User: The target is an anti-anti-sigma factor from Kineosporiaceae: MRLEALPERRNGVRVLRAHGELDVTAAPAVLPGVPDLVADAAAVVLDLSALSFFDSAGVRLVDQLSRECTRSRAPFRVVAPPRTPSRRVLELVGLDALADDDLPAALRAVGGAVGSGGAGGA
The starting binder is a nanobody, numbered sequentially along its chain: QVQLVESGGGLVQAGGSLRLSCAASRRNFDDYIMAWFRQAPGKEREFVAKILWSGAITTYGDSVKGRFTISRDNAEYLVYLQMDSLKPEDTAVYYCAAIDLPQIGGIPTLEYYWGQGTQVTVSS

A model of the two together, with the target as the first chain:
């Protein structure tokens, strides 16, 4: 299992894409790095759409990312398409409110939270 | 096996507040999602609140949202339910629950461990 940070977006939204299987054997390799993965992000999106397997270790990753984003006051959303393993587990534990169907939806959701503040300048 | 002991129940007037506590056995507390449920006389057990391992993610039943707050102290192995703006309809036995998410046959499944309950009575 691997987390890939997609190229930096100009609005400061960080997209982390998960690959492979996210299970109890992969979690020790990933969890210690979570603070660095979200450092200085204006918002974070965890994209689970490519996963073939998702269990309690995956939910722990979501929980830990949410904790770090709360500390940094960054909005946090998860991409978990309908009828995927990650969506089913998130629904089982009652976390479907964090889940968006696809990346564009998640980006709109955090983009609304980031807001615009621009008075036209030059 | 986790053991849970609730406390803090009692009689309170409508509009009042009460804080319930749940003490868990020290070993493996960090392995559990924690929750509160309640059961009023003649009714089925009802979900009240849930809190994930880190404390960052909480969910609430519709009937208590905005009035009740769940929290956990992982250092002291405690879970709390702060209940504000109490109503007679909140009268029930309140149960602390520990929730495990094992894989059974490759399928994630919820497993529940229950405390004995504490009575909350809200008088009008």
């Amino acid at each position: 299992m691997r987390l890939e940070a997609l190229p930096e977006r100009r609005n400061g939204v960080r997209v982390l894409r998960a690959h492979g299987e996210l299970d109890v054997t992969a979690a020790p390799a990933v969890l210690p790095g979570v603070p660095d993965l979200v450092a200085d992000a204006a918002a974070v999106v965890l994209d689970l759409s490519a996963l073939s397997f998702f269990d309690s270790a995956g939910v722990r990753l979501v929980d830990q990312l949410s904790r770090e984003c709360t500390r940094s006051r960054a909005p946090f959303r998860v991409v978990a398409p309908p009828r995927t393993p990650s969506r089913r587990v998130l629904e089982l534990v009652g976390l479907d409110a964090l889940a968006d169907d696809d990346l564009p939806a998640a980006l709109r959701a955090v983009g609304g939270a980031v807001g615009s503040g621009g008075a036209g300048g030059a | 096996q986790v053991q849970l002991v609730e406390s803090g129940g009692g009689l309170v007037q409508a509009g009042g507040s009460l804080r319930l506590s749940c003490a868990a056995s020290r070993r493996n507390f960090d392995d559990y999602i924690m929750a509160w449920f309640r059961q009023a006389p003649g009714k089925e057990r009802e979900f009240v609140a849930k809190i994930l391992w880190s404390g960052a993610i909480t969910t609430y039943g519709d009937s208590v949202k905005g009035r009740f707050t769940i929290s956990r102290d992982n250092a002291e192995y405690l879970v709390y339910l702060q209940m504000d703006s109490l109503k007679p309809e909140d009268t029930a036995v309140y149960y602390c629950a520990a929730i495990d998410l094992p894989q059974i046959g490759g399928i994630p499944t919820l497993e529940y461990y229950w405390g004995q309950g504490t009575q909350v009575t809200v008088s009008s």
Where do they meet?

Reply: The target's site combines helical residues, including Val59, Arg60, Asp63, Arg67, Val93 and Leu95, with loop residues such as Phe53 and Asp55. All structures here, and all verdicts on whether binding rises, falls or holds, are computed rather than measured. Each round's mutations alter the reference, meaning the best binder so far.

User: CDR3's Gln103 touches target Phe53 and hydrogen-bonds to Asp55. True or false: compared with the reference, p.Gln103Arg changes binding very little.

Reply: False; predicted binding improves, and this becomes the reference. Arginine keeps the Phe53 contact but loses the hydrogen bond, so the contacts don't explain the gain.

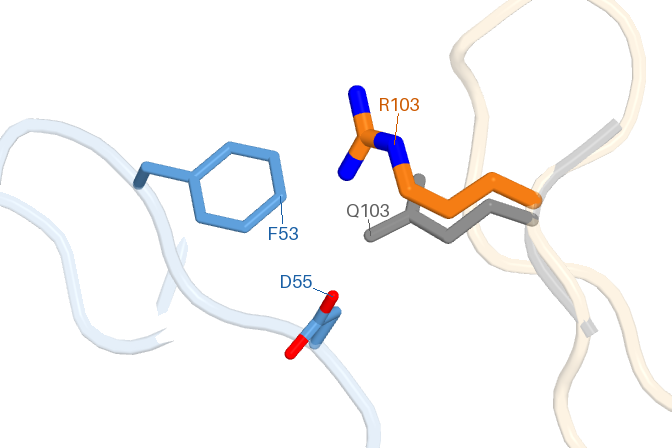
Here p.Gln103Arg appears beside target Phe53 and Asp55, with the old side chain gray, the new orange and target residues blue. Only one of the repeated predictions is pictured each time, with dashes for its possible hydrogen bonds; the description keeps to bonds found in a majority of the models.

User: In CDR2, Ser54 hydrogen-bonds to target Asp63 and touches Arg67, while Ile57 meets Ser66 and Leu95. With p.Ser54Thr/p.Ile57Leu, does the binder hold on any differently?

Reply: Yes, it is predicted to hold on better, and both mutations carry forward. Thr54 keeps the bonds, and Leu57 additionally reaches target Asp63 and Leu98. Binder Trp53 gains a backbone hydrogen bond to Asp63, and Arg103 a salt bridge to Asp55. Closer packing may help, but neither mutation can be credited alone.

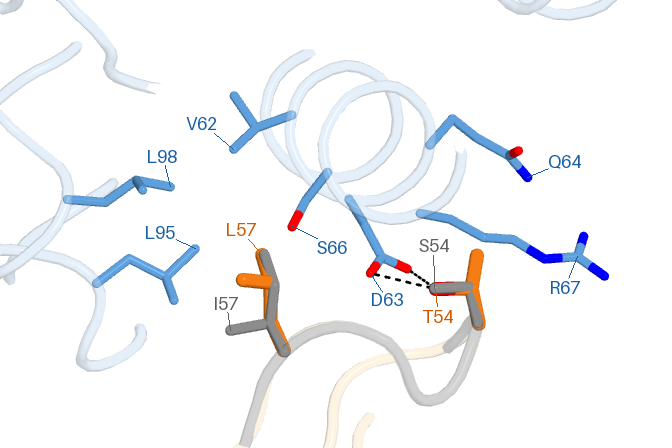
The pair p.Ser54Thr/p.Ile57Leu is shown with target Asp63, Ser66, Arg67, Leu95 and Leu98.

User: CDR3's Leu101 rests against target Ser56. Sort p.Leu101Asp into one of three bins: stronger binder, weaker binder or no change.

Reply: A much weaker binder, by prediction. Aspartate hardly reaches Ser56, the pose shifts, and binder Arg103 and Pro108 lose contacts. A charge probably suits this largely nonpolar neighborhood poorly.

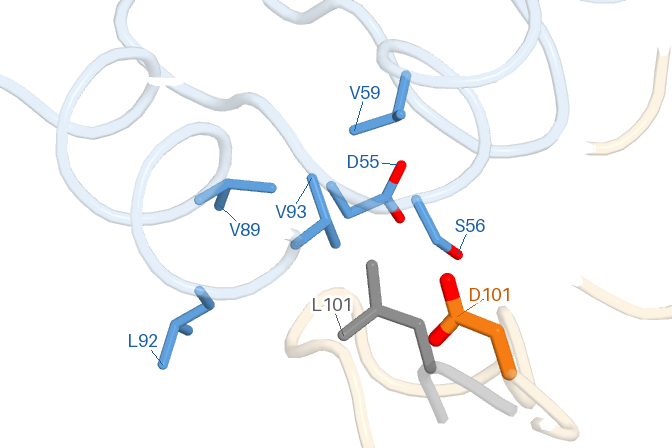
The mutation p.Leu101Asp appears among target Ser56, Val59, Val89 and Val93.

User: CDR1's Asp30 has a backbone hydrogen bond with target Arg60. True or false: p.Asp30Asn makes little difference.

Reply: True, as modelled, so Asp30 stays. Asparagine only grazes Arg60, suggesting that the bond and the charge are dispensable.

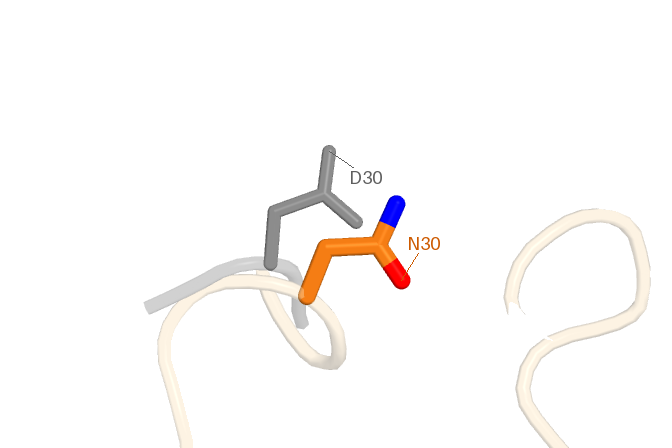
No target residue is near enough to draw beside p.Asp30Asn.

User: CDR2's Ala56 touches target Ser66 and Arg67. If we swap in p.Ala56Phe, does the grip change?

Reply: Not really; predicted binding holds, and alanine stays. The ring meets target Arg67 and Thr70, apparently trading one peripheral contact for another.

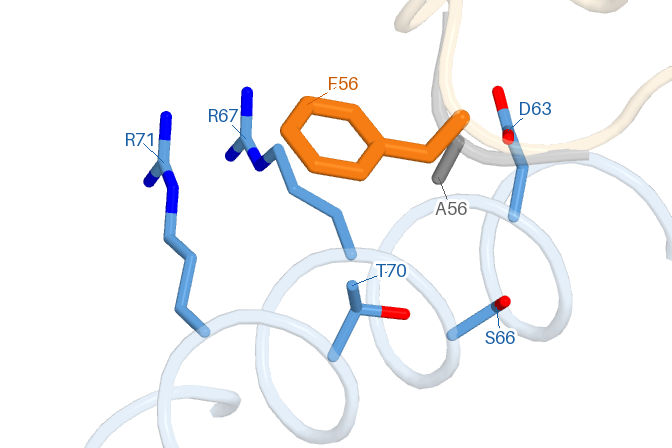
This view places p.Ala56Phe near target Ser66, Arg67 and Thr70.

User: Back to binder Leu101, against target Ser56. Is p.Leu101Ile stronger, weaker or unchanged?

Reply: No change is predicted, and leucine stays. Isoleucine still meets Ser56, although binder Arg103 loses its salt bridge. A similar hydrophobic side chain seems sufficient.

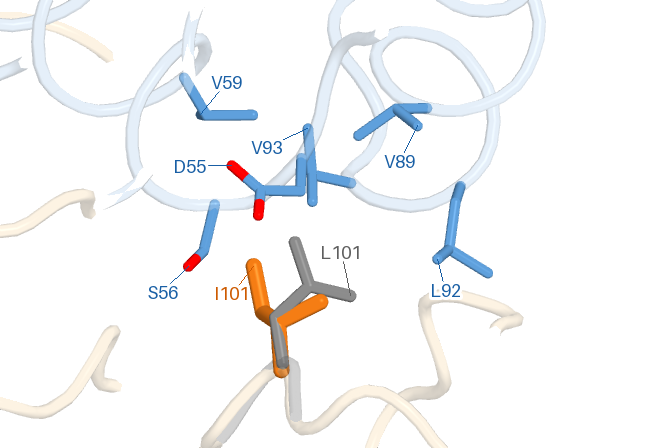
Target Ser56, Val59, Val89 and Val93 surround p.Leu101Ile.

User: CDR3's Pro108 sits against target Asp55 and Val89. True or false: p.Pro108Asn leaves binding much as it is.

Reply: False; computed binding deteriorates. Asparagine gives up both contacts and just brushes target Leu92, while binder Arg103 loses its salt bridge. Proline's rigid ring may both supply packing and shape the loop.

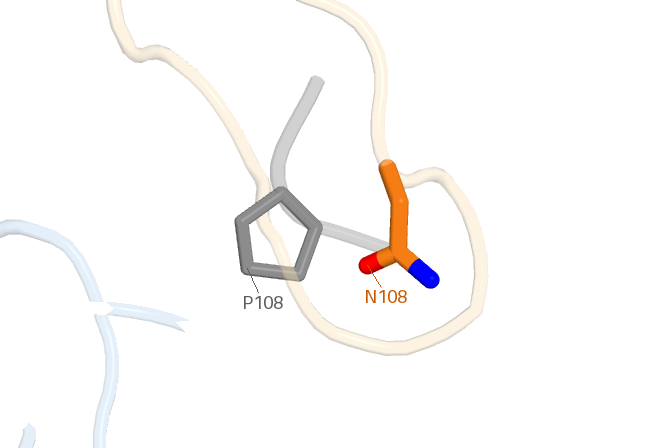
For p.Pro108Asn, the old binder is laid onto the new pose, with no target residue close enough to draw.

User: CDR2's Trp53 covers target Val59, Arg60 and Asp63, with a backbone hydrogen bond to the last. Does p.Trp53Glu alter the hold?

Reply: Yes, the predicted hold is far weaker. The backbone bond survives, but the packing goes, as does binder Asp30's bond to Arg60. Glutamate also brings negative charge close to Asp63, probably adding repulsion.

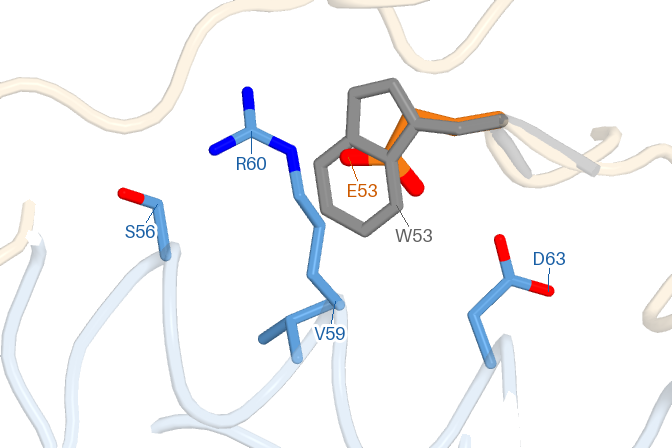
The mutation p.Trp53Glu is drawn with target Val59, Arg60 and Asp63.

User: Binder Leu57 contacts target Asp63, Ser66, Leu95 and Leu98; binder Arg103 touches target Phe53 and pairs with Asp55. Which bin takes p.Leu57Tyr/p.Arg103Phe?

Reply: Weaker binder, by a large predicted margin. Tyr57 hydrogen-bonds to target Gly94's backbone but keeps only Leu95 of its old partners. Phe103 meets target Phe54, Asp55, Ser56 and Val89, without a salt bridge. This round cannot separate their effects.

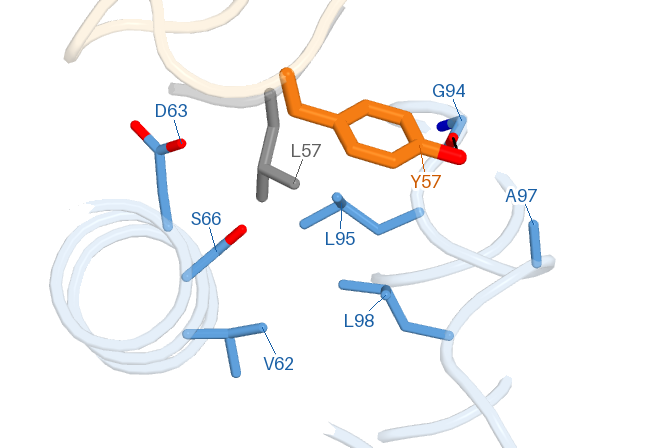
The p.Leu57Tyr mutation appears with target Ser66, Gly94, Leu95 and Leu98.

User: Binder Asp30 still has its backbone bond to target Arg60. True or false: p.Asp30Gly changes binding very little.

Reply: True, in the prediction, and the reference stands. Glycine scarcely contacts Arg60, so a side chain seems unnecessary here.

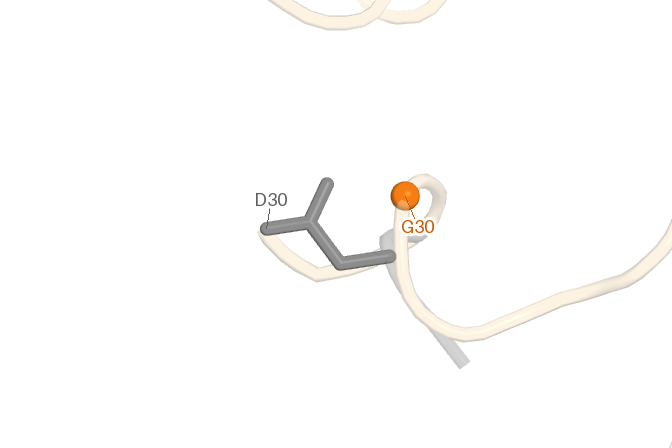
The view of p.Asp30Gly has no target residue within drawing range.

User: Take binder Trp53 again, over target Val59, Arg60 and Asp63. Does p.Trp53Phe hold on differently?

Reply: Yes, it is expected to lose hold. Phenylalanine touches the same residues but lacks the backbone bond to Asp63. Tryptophan's larger ring may seat the loop better.

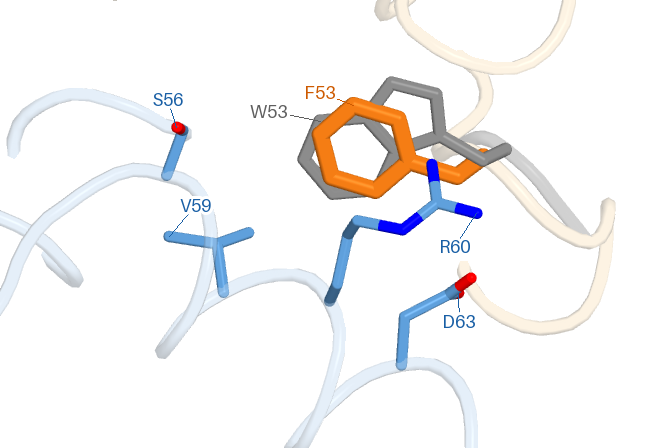
Target Val59, Arg60 and Asp63 accompany p.Trp53Phe.

User: For binder Asp30, backbone-bonded to target Arg60, sort p.Asp30Ser: stronger, weaker or no change?

Reply: No predicted change, so aspartate remains. Serine keeps the backbone bond, but asparagine and glycine fare similarly without it, suggesting a tolerant position.

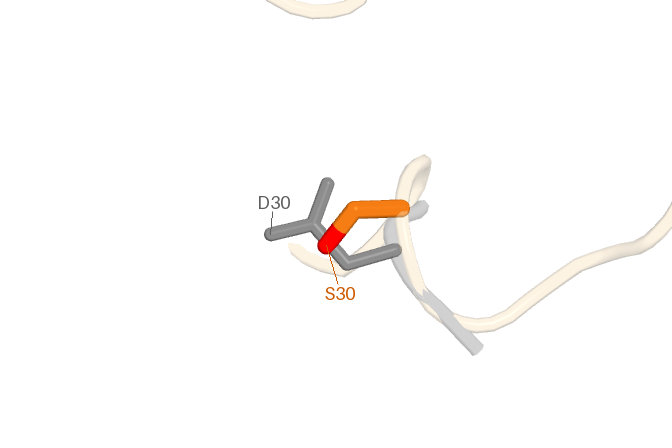
The mutation p.Asp30Ser is shown with no target residue close enough to include.

User: Binder Thr54 bonds to target Asp63 through both backbone and side chain, and touches Arg67. True or false: p.Thr54Ile matters little.

Reply: False; predicted binding deteriorates sharply. Isoleucine keeps the backbone bond and reaches target Gln64, but has no hydroxyl for Asp63. Binder Trp53 also stops packing against Asp63, and Arg103 loses its salt bridge. The hydroxyl, shared by serine and threonine, probably anchors this loop.

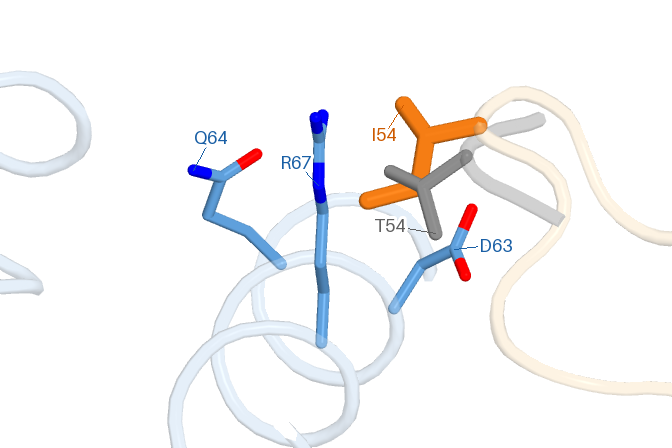
Here p.Thr54Ile faces target Asp63, Gln64 and Arg67.

User: Binder Arg103 touches target Phe53 and forms a salt bridge with Asp55. Does swapping in p.Arg103Asp change the hold?

Reply: Not really; the computed result is about the same, and arginine stays. Aspartate sits near the like-charged Asp55 but hydrogen-bonds to target Ser56's backbone and side chain. Those bonds may compensate, and positive charge appears optional.

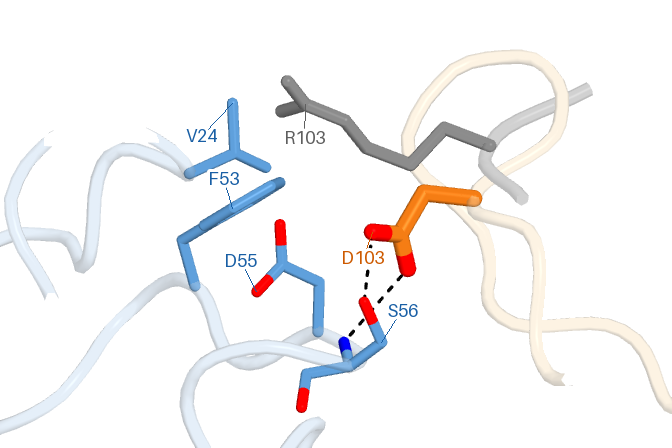
Target Phe53, Asp55 and Ser56 are drawn around p.Arg103Asp.

User: CDR2's Leu52 lies against target Asp63 and Leu95. Where does p.Leu52Phe fall among the three bins?

Reply: Stronger binder, as predicted, and it becomes the reference. The ring contacts target Val59, Val93 and Leu95, probably filling this hydrophobic patch better than leucine.

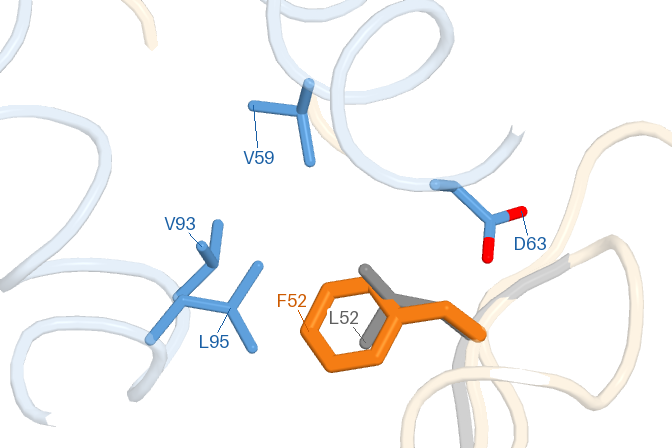
The mutation p.Leu52Phe sits among target Val59, Asp63, Val93 and Leu95.

User: Binder Leu57 now touches target Val62, Asp63, Ser66, Leu95 and Leu98. True or false: p.Leu57Tyr alone has little effect.

Reply: False; modelled binding deteriorates greatly. Tyrosine retains only Leu95 and Leu98, and binder Arg103 loses its salt bridge. The ring seems to fit poorly between the helices, which could also explain the earlier double mutant.

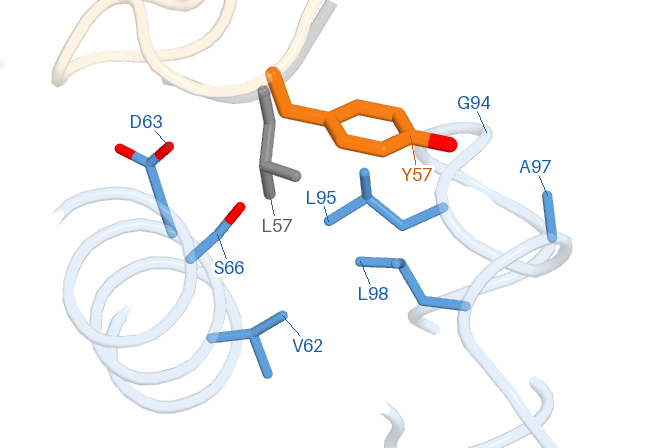
This view shows p.Leu57Tyr with target Val62, Asp63, Ser66, Leu95 and Leu98.

User: Binder Trp53 still spans target Val59, Arg60 and Asp63. Would p.Trp53Asn grip any differently?

Reply: Yes, it loses hold in the prediction. Asparagine makes only glancing contact with Arg60 and Asp63, and is likely too small to cover this surface.

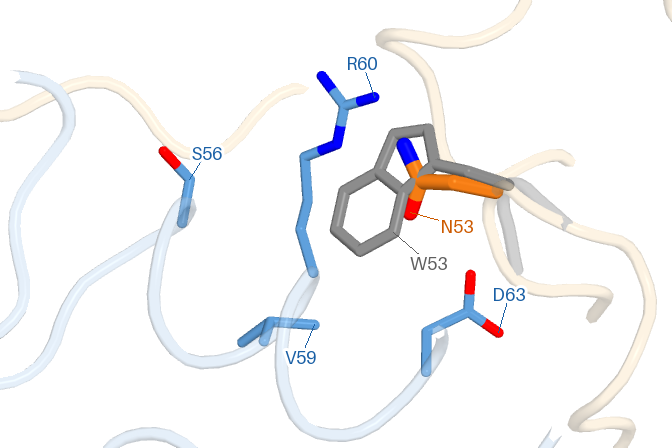
The mutation p.Trp53Asn appears beside target Val59, Arg60 and Asp63.

User: CDR2's Lys50 hydrogen-bonds to target Val93's backbone, and CDR3's Leu110 touches Leu92. Sort p.Lys50Val/p.Leu110Phe: stronger, weaker or unchanged?

Reply: Much weaker, by prediction. Val50 has no lasting target contact, and Phe110 meets Val93 instead of Leu92. Contacts rearrange elsewhere, with binder Trp53 losing its backbone bond. Either the missing lysine or the bulkier ring could be responsible.

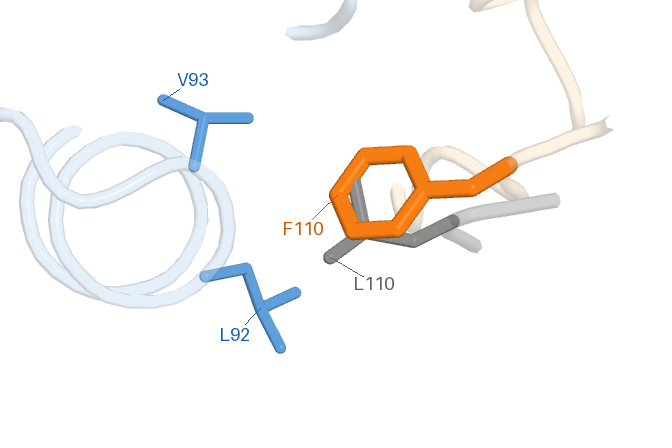
The p.Leu110Phe mutation is shown with target Leu92 and Val93.

User: Which design is best overall, and what does this target want?

Reply: The best carries p.Leu52Phe/p.Ser54Thr/p.Ile57Leu/p.Gln103Arg and is predicted to bind far better than the start, with a confidently modelled interface: QVQLVESGGGLVQAGGSLRLSCAASRRNFDDYIMAWFRQAPGKEREFVAKIFWTGALTTYGDSVKGRFTISRDNAEYLVYLQMDSLKPEDTAVYYCAAIDLPRIGGIPTLEYYWGQGTQVTVSS

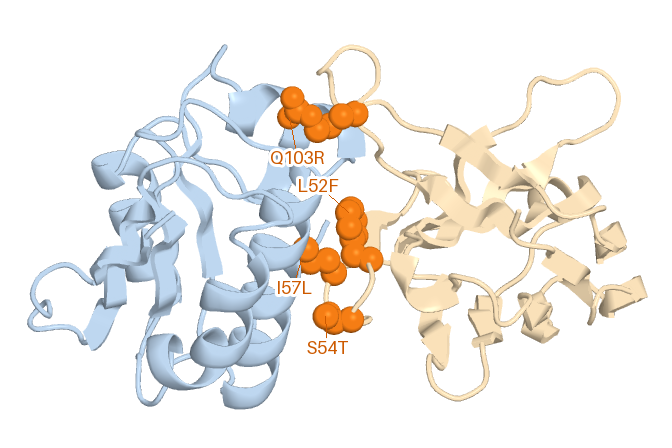
The final complex shows the target pale blue, the binder pale orange and side chains differing from the start as orange spheres.

The predictions favor a closely fitted CDR2: phenylalanine at 52 on target Val59, Val93 and Leu95; tryptophan at 53 across Val59, Arg60 and Asp63; a small hydroxyl-bearing residue at 54 for Asp63; and leucine at 57 reaching Leu95 and Leu98. In CDR3, they favor an aliphatic residue at 101 and proline at 108.

Binder positions 30 and 56 look tolerant, and 103 accepts either charge. Binder Lys50 and Leu110 are worth keeping, though they are tested only together, and Asp31's salt bridge to target Arg60 is untested. The predictions disfavor acidic residues at binder positions 53 and 101, smaller replacements for Trp53, losing the hydroxyl at 54, and tyrosine at 57.